The target is the twitching motility protein PilT, from the PVC group.

Target sequence: MAGGFPVRLLLDTSAVLHLAAGSLPPQATDVLRAGTPATISPVTPWELAIKVKGGKLTLPLPPLEYVISLTNRYRLAFSPASLDAPLLCAAADLPLIHRDPFDRILVATAIREQFAIVTPDRTIGSYPGVTTVW

Starting binder sequence: QPDEDDELNFLIAKGLVREYVKAVEEGDPDKAEELKKGYRKAAKKLLKKAEKLGLDQEDIDEFIAILEQ

Every structure and outcome here comes from computational prediction, with no assay behind it.

If N9P and K22P go into the binder, is the predicted complex more or less stable? Far less stable. The binder's N9 hydrogen-bonds to the backbone of target K56 and T58, and proline loses those bonds. P22 has no steady contact, and the whole pose shifts. Both prolines sit in the first helix and probably distort it, though their effects cannot be separated. The starting design remains the template, the best design so far, on which each step builds.

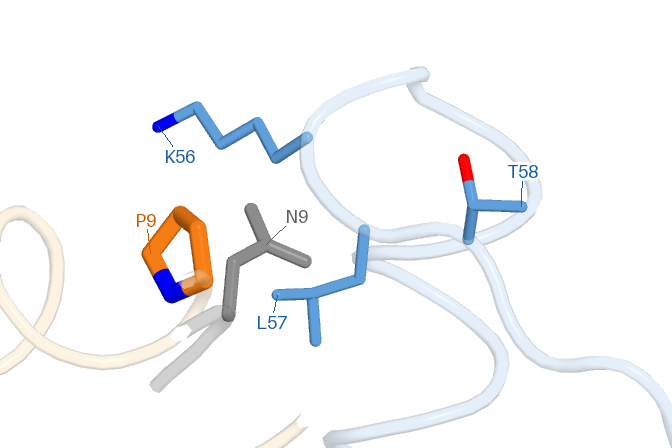
N9P beside target K56, L57 and T58, with the old side chain gray, the new one orange and target residues blue. Throughout, dashed lines are the polar contacts of just the one model drawn; the discussion ignores those that don't recur across predictions.

Does E19S make the binder stickier in the model? No, about equally sticky. E19, in the first helix, lies against target R73 and forms a salt bridge with it, while serine offers a hydrogen bond instead. The charge pair therefore seems dispensable. The template stays.

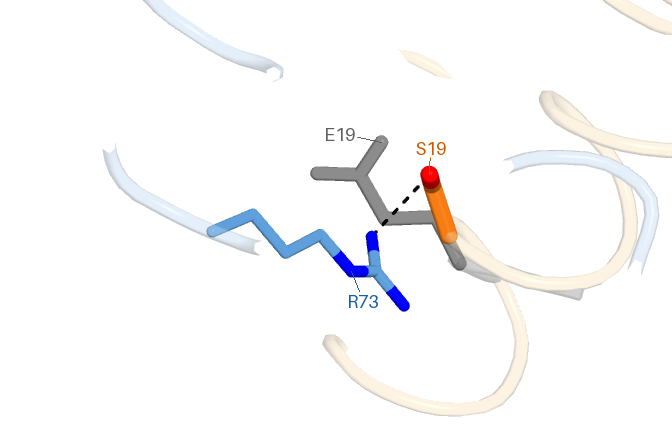
E19S with target R73.

Is predicted binding impaired by N9E? No, it is preserved. Glutamate gives up the hydrogen bond to the backbone of target K56, but still bonds to the backbone of T58 and rests against L57. This position apparently tolerates another polar side chain that can hold on to the target's loop. With nothing gained, the template keeps N9.

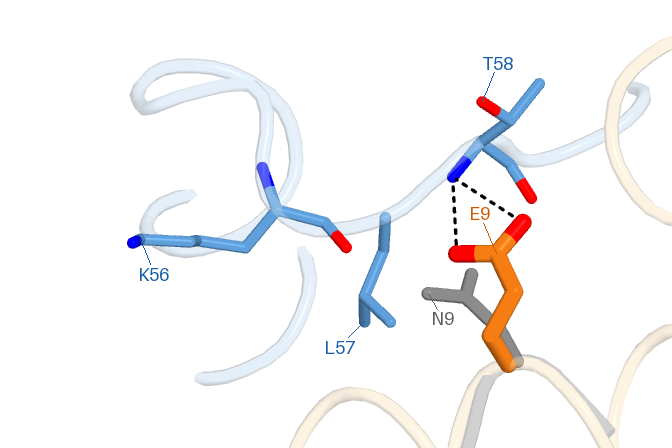
N9E with target K56, L57 and T58.

Is the variant with I12N and Y39V predicted to improve on the template? No, it is a setback. The binder's I12 nestles against target L17 and L59, and asparagine trades that nonpolar contact for hydrogen bonds to Y66 and the T58 backbone. In the binder's second helix, Y39 touches target P60, which the shorter valine no longer does. The new bonds seem a poor exchange for the lost packing, but either edit could be responsible, and both are dropped.

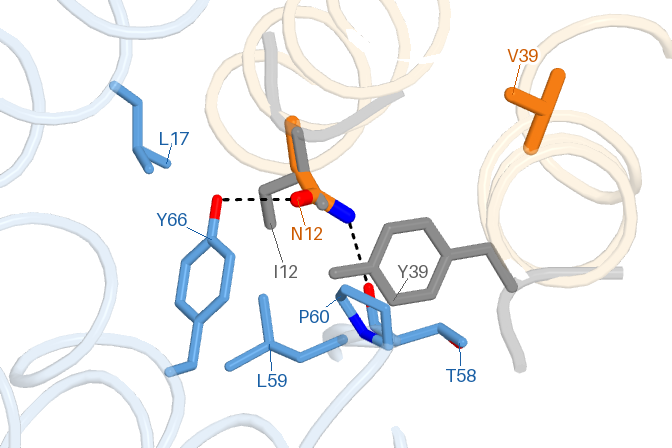
I12N and Y39V with target L17, T58, L59, P60 and Y66.

With L11E in the binder, is the modelled complex more or less stable? Less stable. L11 lies against L17, H18 and A21 on a target helix. Glutamate keeps those neighbours and even adds a hydrogen bond to target S23. The likely trouble is that a charged group must shed water to occupy this largely nonpolar patch, a cost the bond does not repay. Leucine stays.

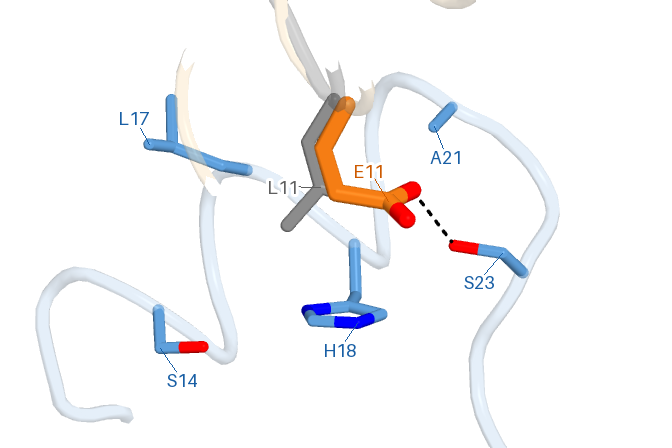
L11E with target S14, L17, H18, A21 and S23.

Does K14P make the binder stickier, as predicted? No, far less sticky. K14 touches target A21 from the middle of the first helix, and with proline there the model cannot place the binder reliably. Proline lacks the backbone amide hydrogen that a helix needs, so damage to the helix is a likelier cause than loss of that modest contact. The edit is discarded.

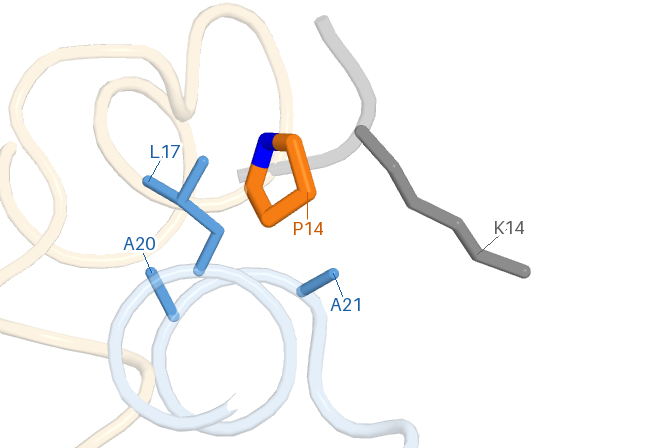
K14P, laid onto the template's pose, with target L17, A20 and A21.

Is computed binding impaired by K22E together with A42K? No, it holds about level. The binder's K22 sits near the like-charged target R73, and glutamate turns that into a salt bridge. In the second helix, K42 touches target T58, as alanine does. The charge reversal looks attractive, yet the pair brings no net benefit, perhaps because water weakens exposed salt bridges. Neither edit is kept.

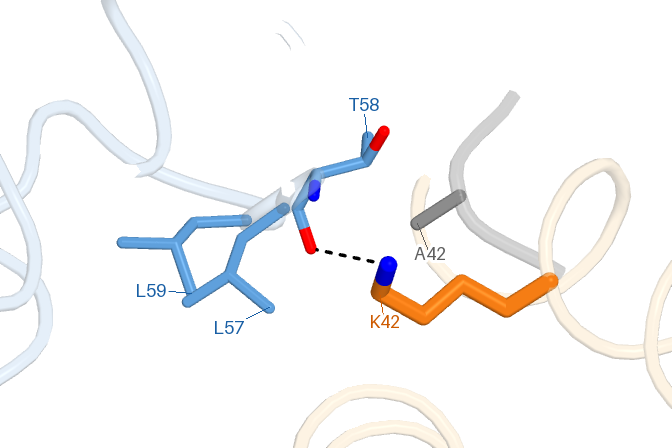
A42K with target L57, T58 and L59.

Do D5K and G15E together give a predicted improvement on the template? No, they lose ground. The binder's D5 forms a salt bridge with target K51, whereas lysine loses it and brings positive charge alongside K51 and K56. G15 only grazes target A20 and A21, while glutamate presses on A20, hydrogen-bonds to Y66 and pairs with R73. The lost acid may outweigh these gains, or position 15 may have little room for a side chain. The template is unchanged.

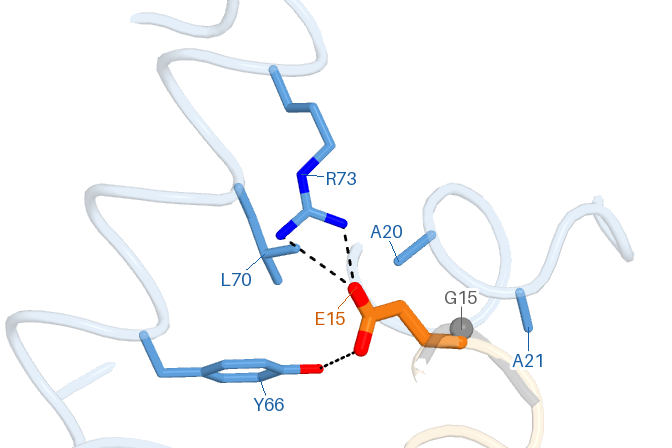
G15E with target A20, A21, Y66, L70 and R73.

If D3S and L8Y go in, is the complex expected to be more or less stable? More stable. Position 3, in the binder's opening loop, has no lasting target contact with either side chain. L8 sits among target S14, L17, K51 and L57, and tyrosine keeps these contacts while extending to T13. The binder's E4 also gains a salt bridge with target K51. A larger ring filling the site more fully is the plausible explanation, although D3S could contribute. Both edits enter the template.

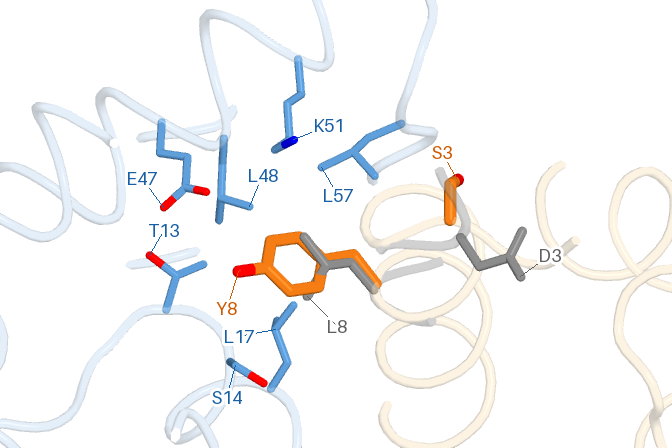
L8Y and D3S with target T13, S14, L17, E47, L48, K51 and L57.

Do D5E and L11E make this new template stickier in the prediction? No, far less sticky. No dependable pose emerges, so the new contacts are unknown. D5E keeps the negative charge that pairs with target K51, but on a longer arm, while L11E again puts charge on the patch around target L17 and A21. L11E is already unfavorable alone, making it the likelier culprit, but D5E may add to the loss. Both are set aside.

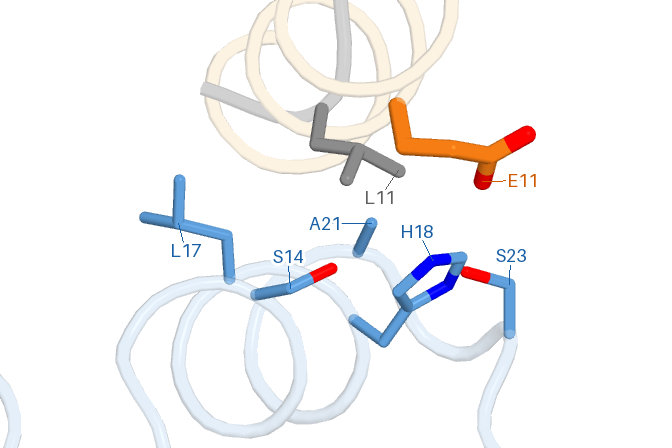
L11E, laid onto the template's pose, with target S14, L17, H18, A21 and S23.

Is predicted binding impaired by V17M? Not at all; it is enhanced. Neither valine nor methionine at this first-helix position makes steady contact with the target, though the binder's Y8 gains a hydrogen bond to target E47. Methionine generally suits a helix better than the branched valine and may help seat it, but the contacts offer no direct explanation. M17 joins the template.

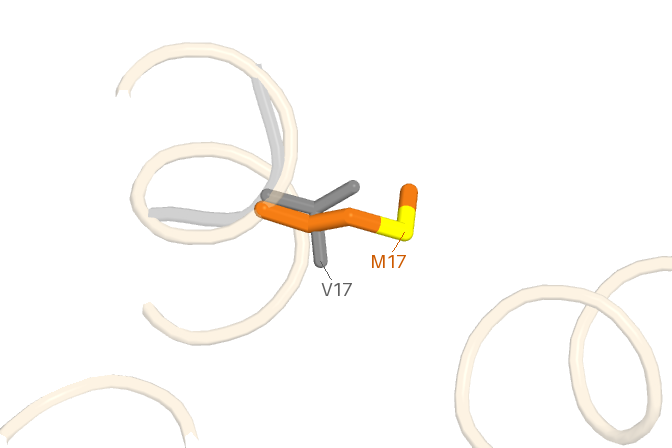
V17M, with no target residue close enough to be drawn.

Is the variant with Y8K and I12T predicted to beat the template? No, it falls far behind. The template's Y8 fits among target T13, S14, L17, L48, K51 and L57 and hydrogen-bonds to S14 and E47, while I12 covers L17 and L59. Lysine replaces the ring with a charged chain, threonine offers less nonpolar surface, and the model finds no convincing placement. Together they probably strip out the core of the interface. Y8 and I12 stay.

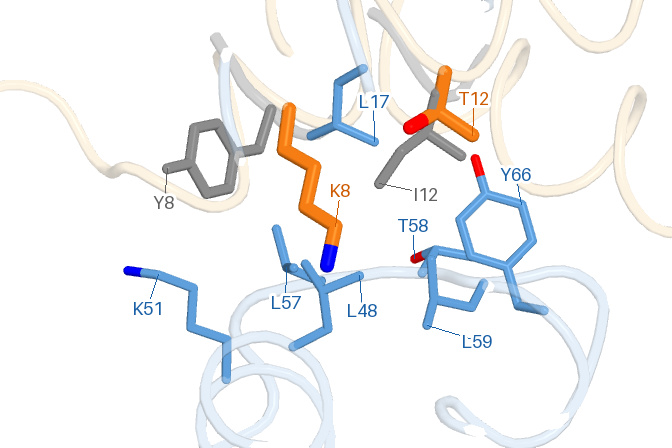
Y8K and I12T, laid onto the template's pose, with target L17, L48, K51, L57, T58, L59 and Y66.

With L11H and A42Y in place, is the modelled complex more or less stable? Much less stable. Histidine keeps leucine's neighbours and adds hydrogen bonds to target H18 and S23. Where A42 just brushes target T58, tyrosine spreads over T58, L59 and P60 and bonds to the L59 backbone. Meanwhile the binder's Y8 loses its bond to target S14, and its K41 leaves T58. A polar group at 11 may again be costly, or the bulky ring may disturb the fit. Neither edit carries forward.

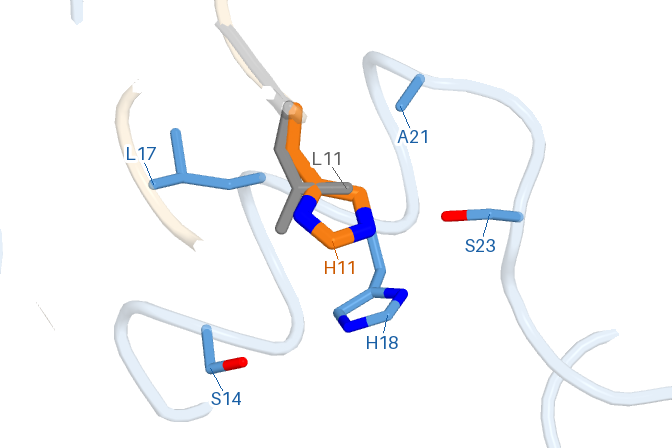
L11H with target S14, L17, H18, A21 and S23.

Do L16F and A42H make the binder stickier by prediction? No, less sticky. L16 rests on target P60, and phenylalanine reaches Y66 as well. Histidine at 42 leans on target T58 and hydrogen-bonds to its backbone. However, the binder's Y8 loses its bond to target E47, so the added bulk may be nudging the first helix out of its best position. Which edit matters more is unresolved, and the template stands.

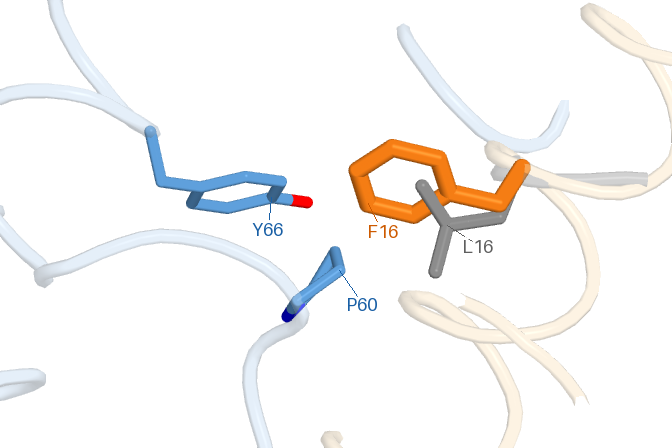
L16F with target P60 and Y66.

Is computed binding impaired by E4F? Yes, it is impaired. The binder's E4, near the start of the first helix, sits close to the like-charged target E47 but also forms a salt bridge with K51. Phenylalanine removes both interactions and finds no stable contact of its own. The attraction to K51 seems worth more than relief from the repulsion, so E4 stays.

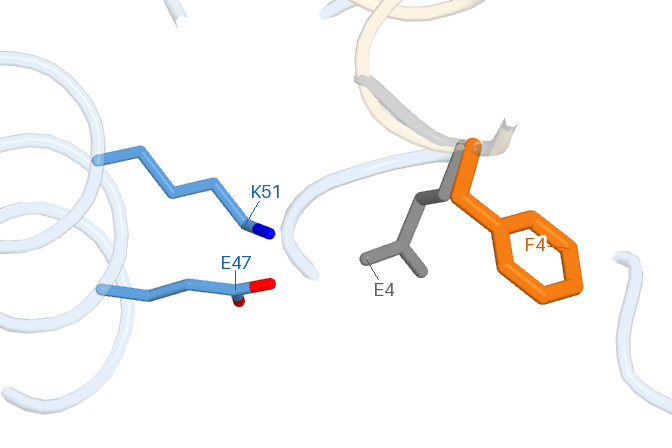
E4F with target E47 and K51.

Are G15S and E19M predicted to improve on the template? No, they move it backward. Serine presses against target A20, which glycine hardly reaches, and methionine lies along target R73 without the salt bridge. Since E19S gives up that bridge at no evident cost, suspicion falls on position 15, where both replacements appear in poorer designs. Glycine may let the helices approach closely, though neither replacement is tested alone. Both edits are left out.

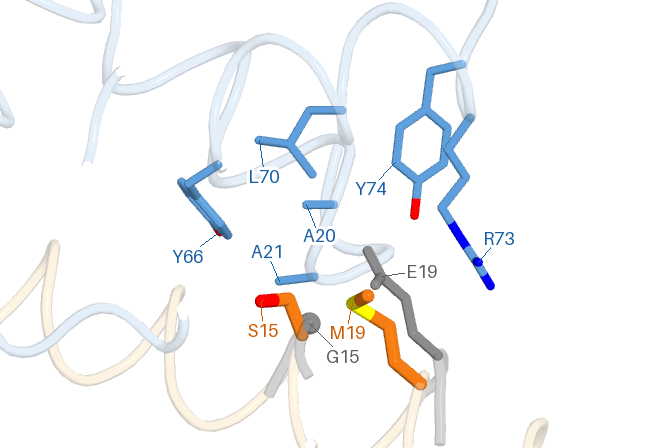
G15S and E19M with target A20, A21, Y66, L70, R73 and Y74.

If P2M and E19A go into the binder, is the predicted complex more or less stable? More stable. Position 2, in the opening loop, stays clear of steady target contact before and after. Alanine loses the salt bridge and only skims target R73, while the binder's K22 no longer sits close to that like charge. Eased repulsion or alanine's preference for helices might help, but the contacts do not settle the cause, and P2M may share the credit. Both edits pass into the template.

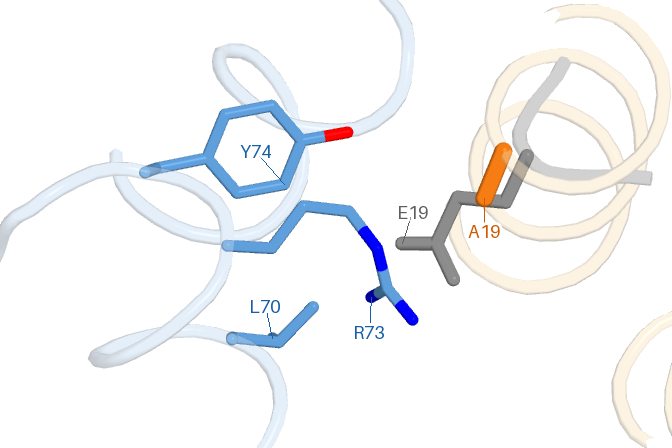
E19A with target L70, R73 and Y74.

Does L16Q make the binder stickier in the model? No, less sticky. Glutamine still touches target P60, but brings a polar amide to a nonpolar ring that probably suits leucine better. The binder's I12 picks up contact with target Y66, while its Y8 loses the hydrogen bond to E47. The template keeps L16.

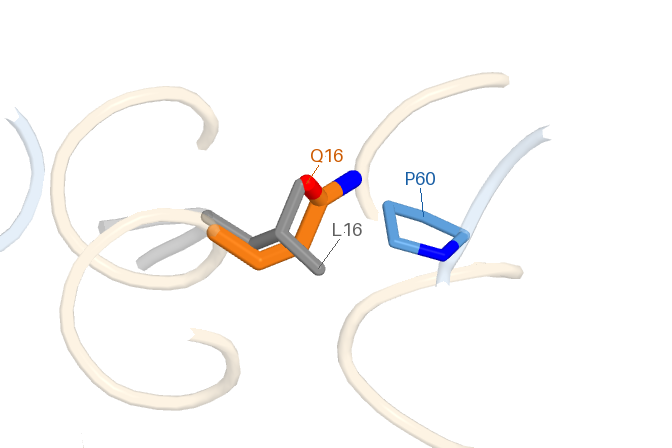
L16Q with target P60.

The best design overall thus carries P2M, D3S, L8Y, V17M and E19A. It is predicted to bind far better than the starting design, and its interface is modelled with confidence.

Final binder sequence: QMSEDDEYNFLIAKGLMRAYVKAVEEGDPDKAEELKKGYRKAAKKLLKKAEKLGLDQEDIDEFIAILEQ

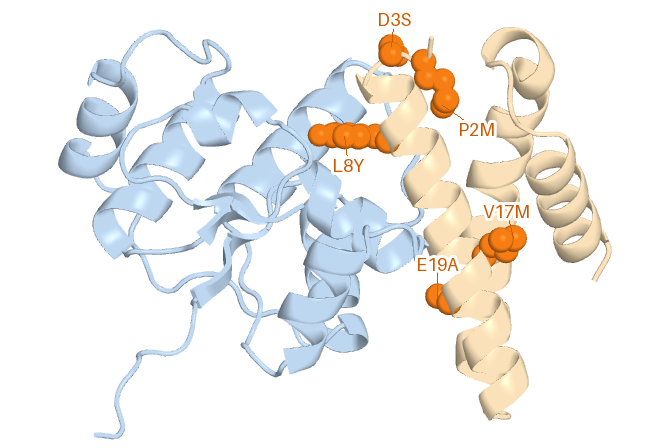
The final complex, with the target pale blue, the binder pale orange and the side chains that differ from the start as orange spheres.

What, then, does this target want from a binder? The predictions favor an unbroken first helix with a nonpolar face over target L17, A21, L57, L59 and P60. That face carries tyrosine at binder position 8, where it can also hydrogen-bond to target E47, leucine at 11 and 16, and isoleucine at 12. Around it, they favor acids at 4 and 5 facing target K51 and a polar side chain at 9 for the backbone of the target's K56 to T58 loop. Binder K14 and R18 rest on target A21, while K41 and K45 reach T58 from the second helix. Methionine at 17 helps indirectly, and glycine at 15 and a small residue at 19 look the safest choices, with no salt bridge to target R73 required.

The predictions disfavor proline within the first helix, polar or charged replacements on its nonpolar face and, less certainly, bulky rings at 16 or 42. Extra hydrogen bonds and salt bridges repeatedly appear in poorer designs, so they are not expected to make up for disturbed packing.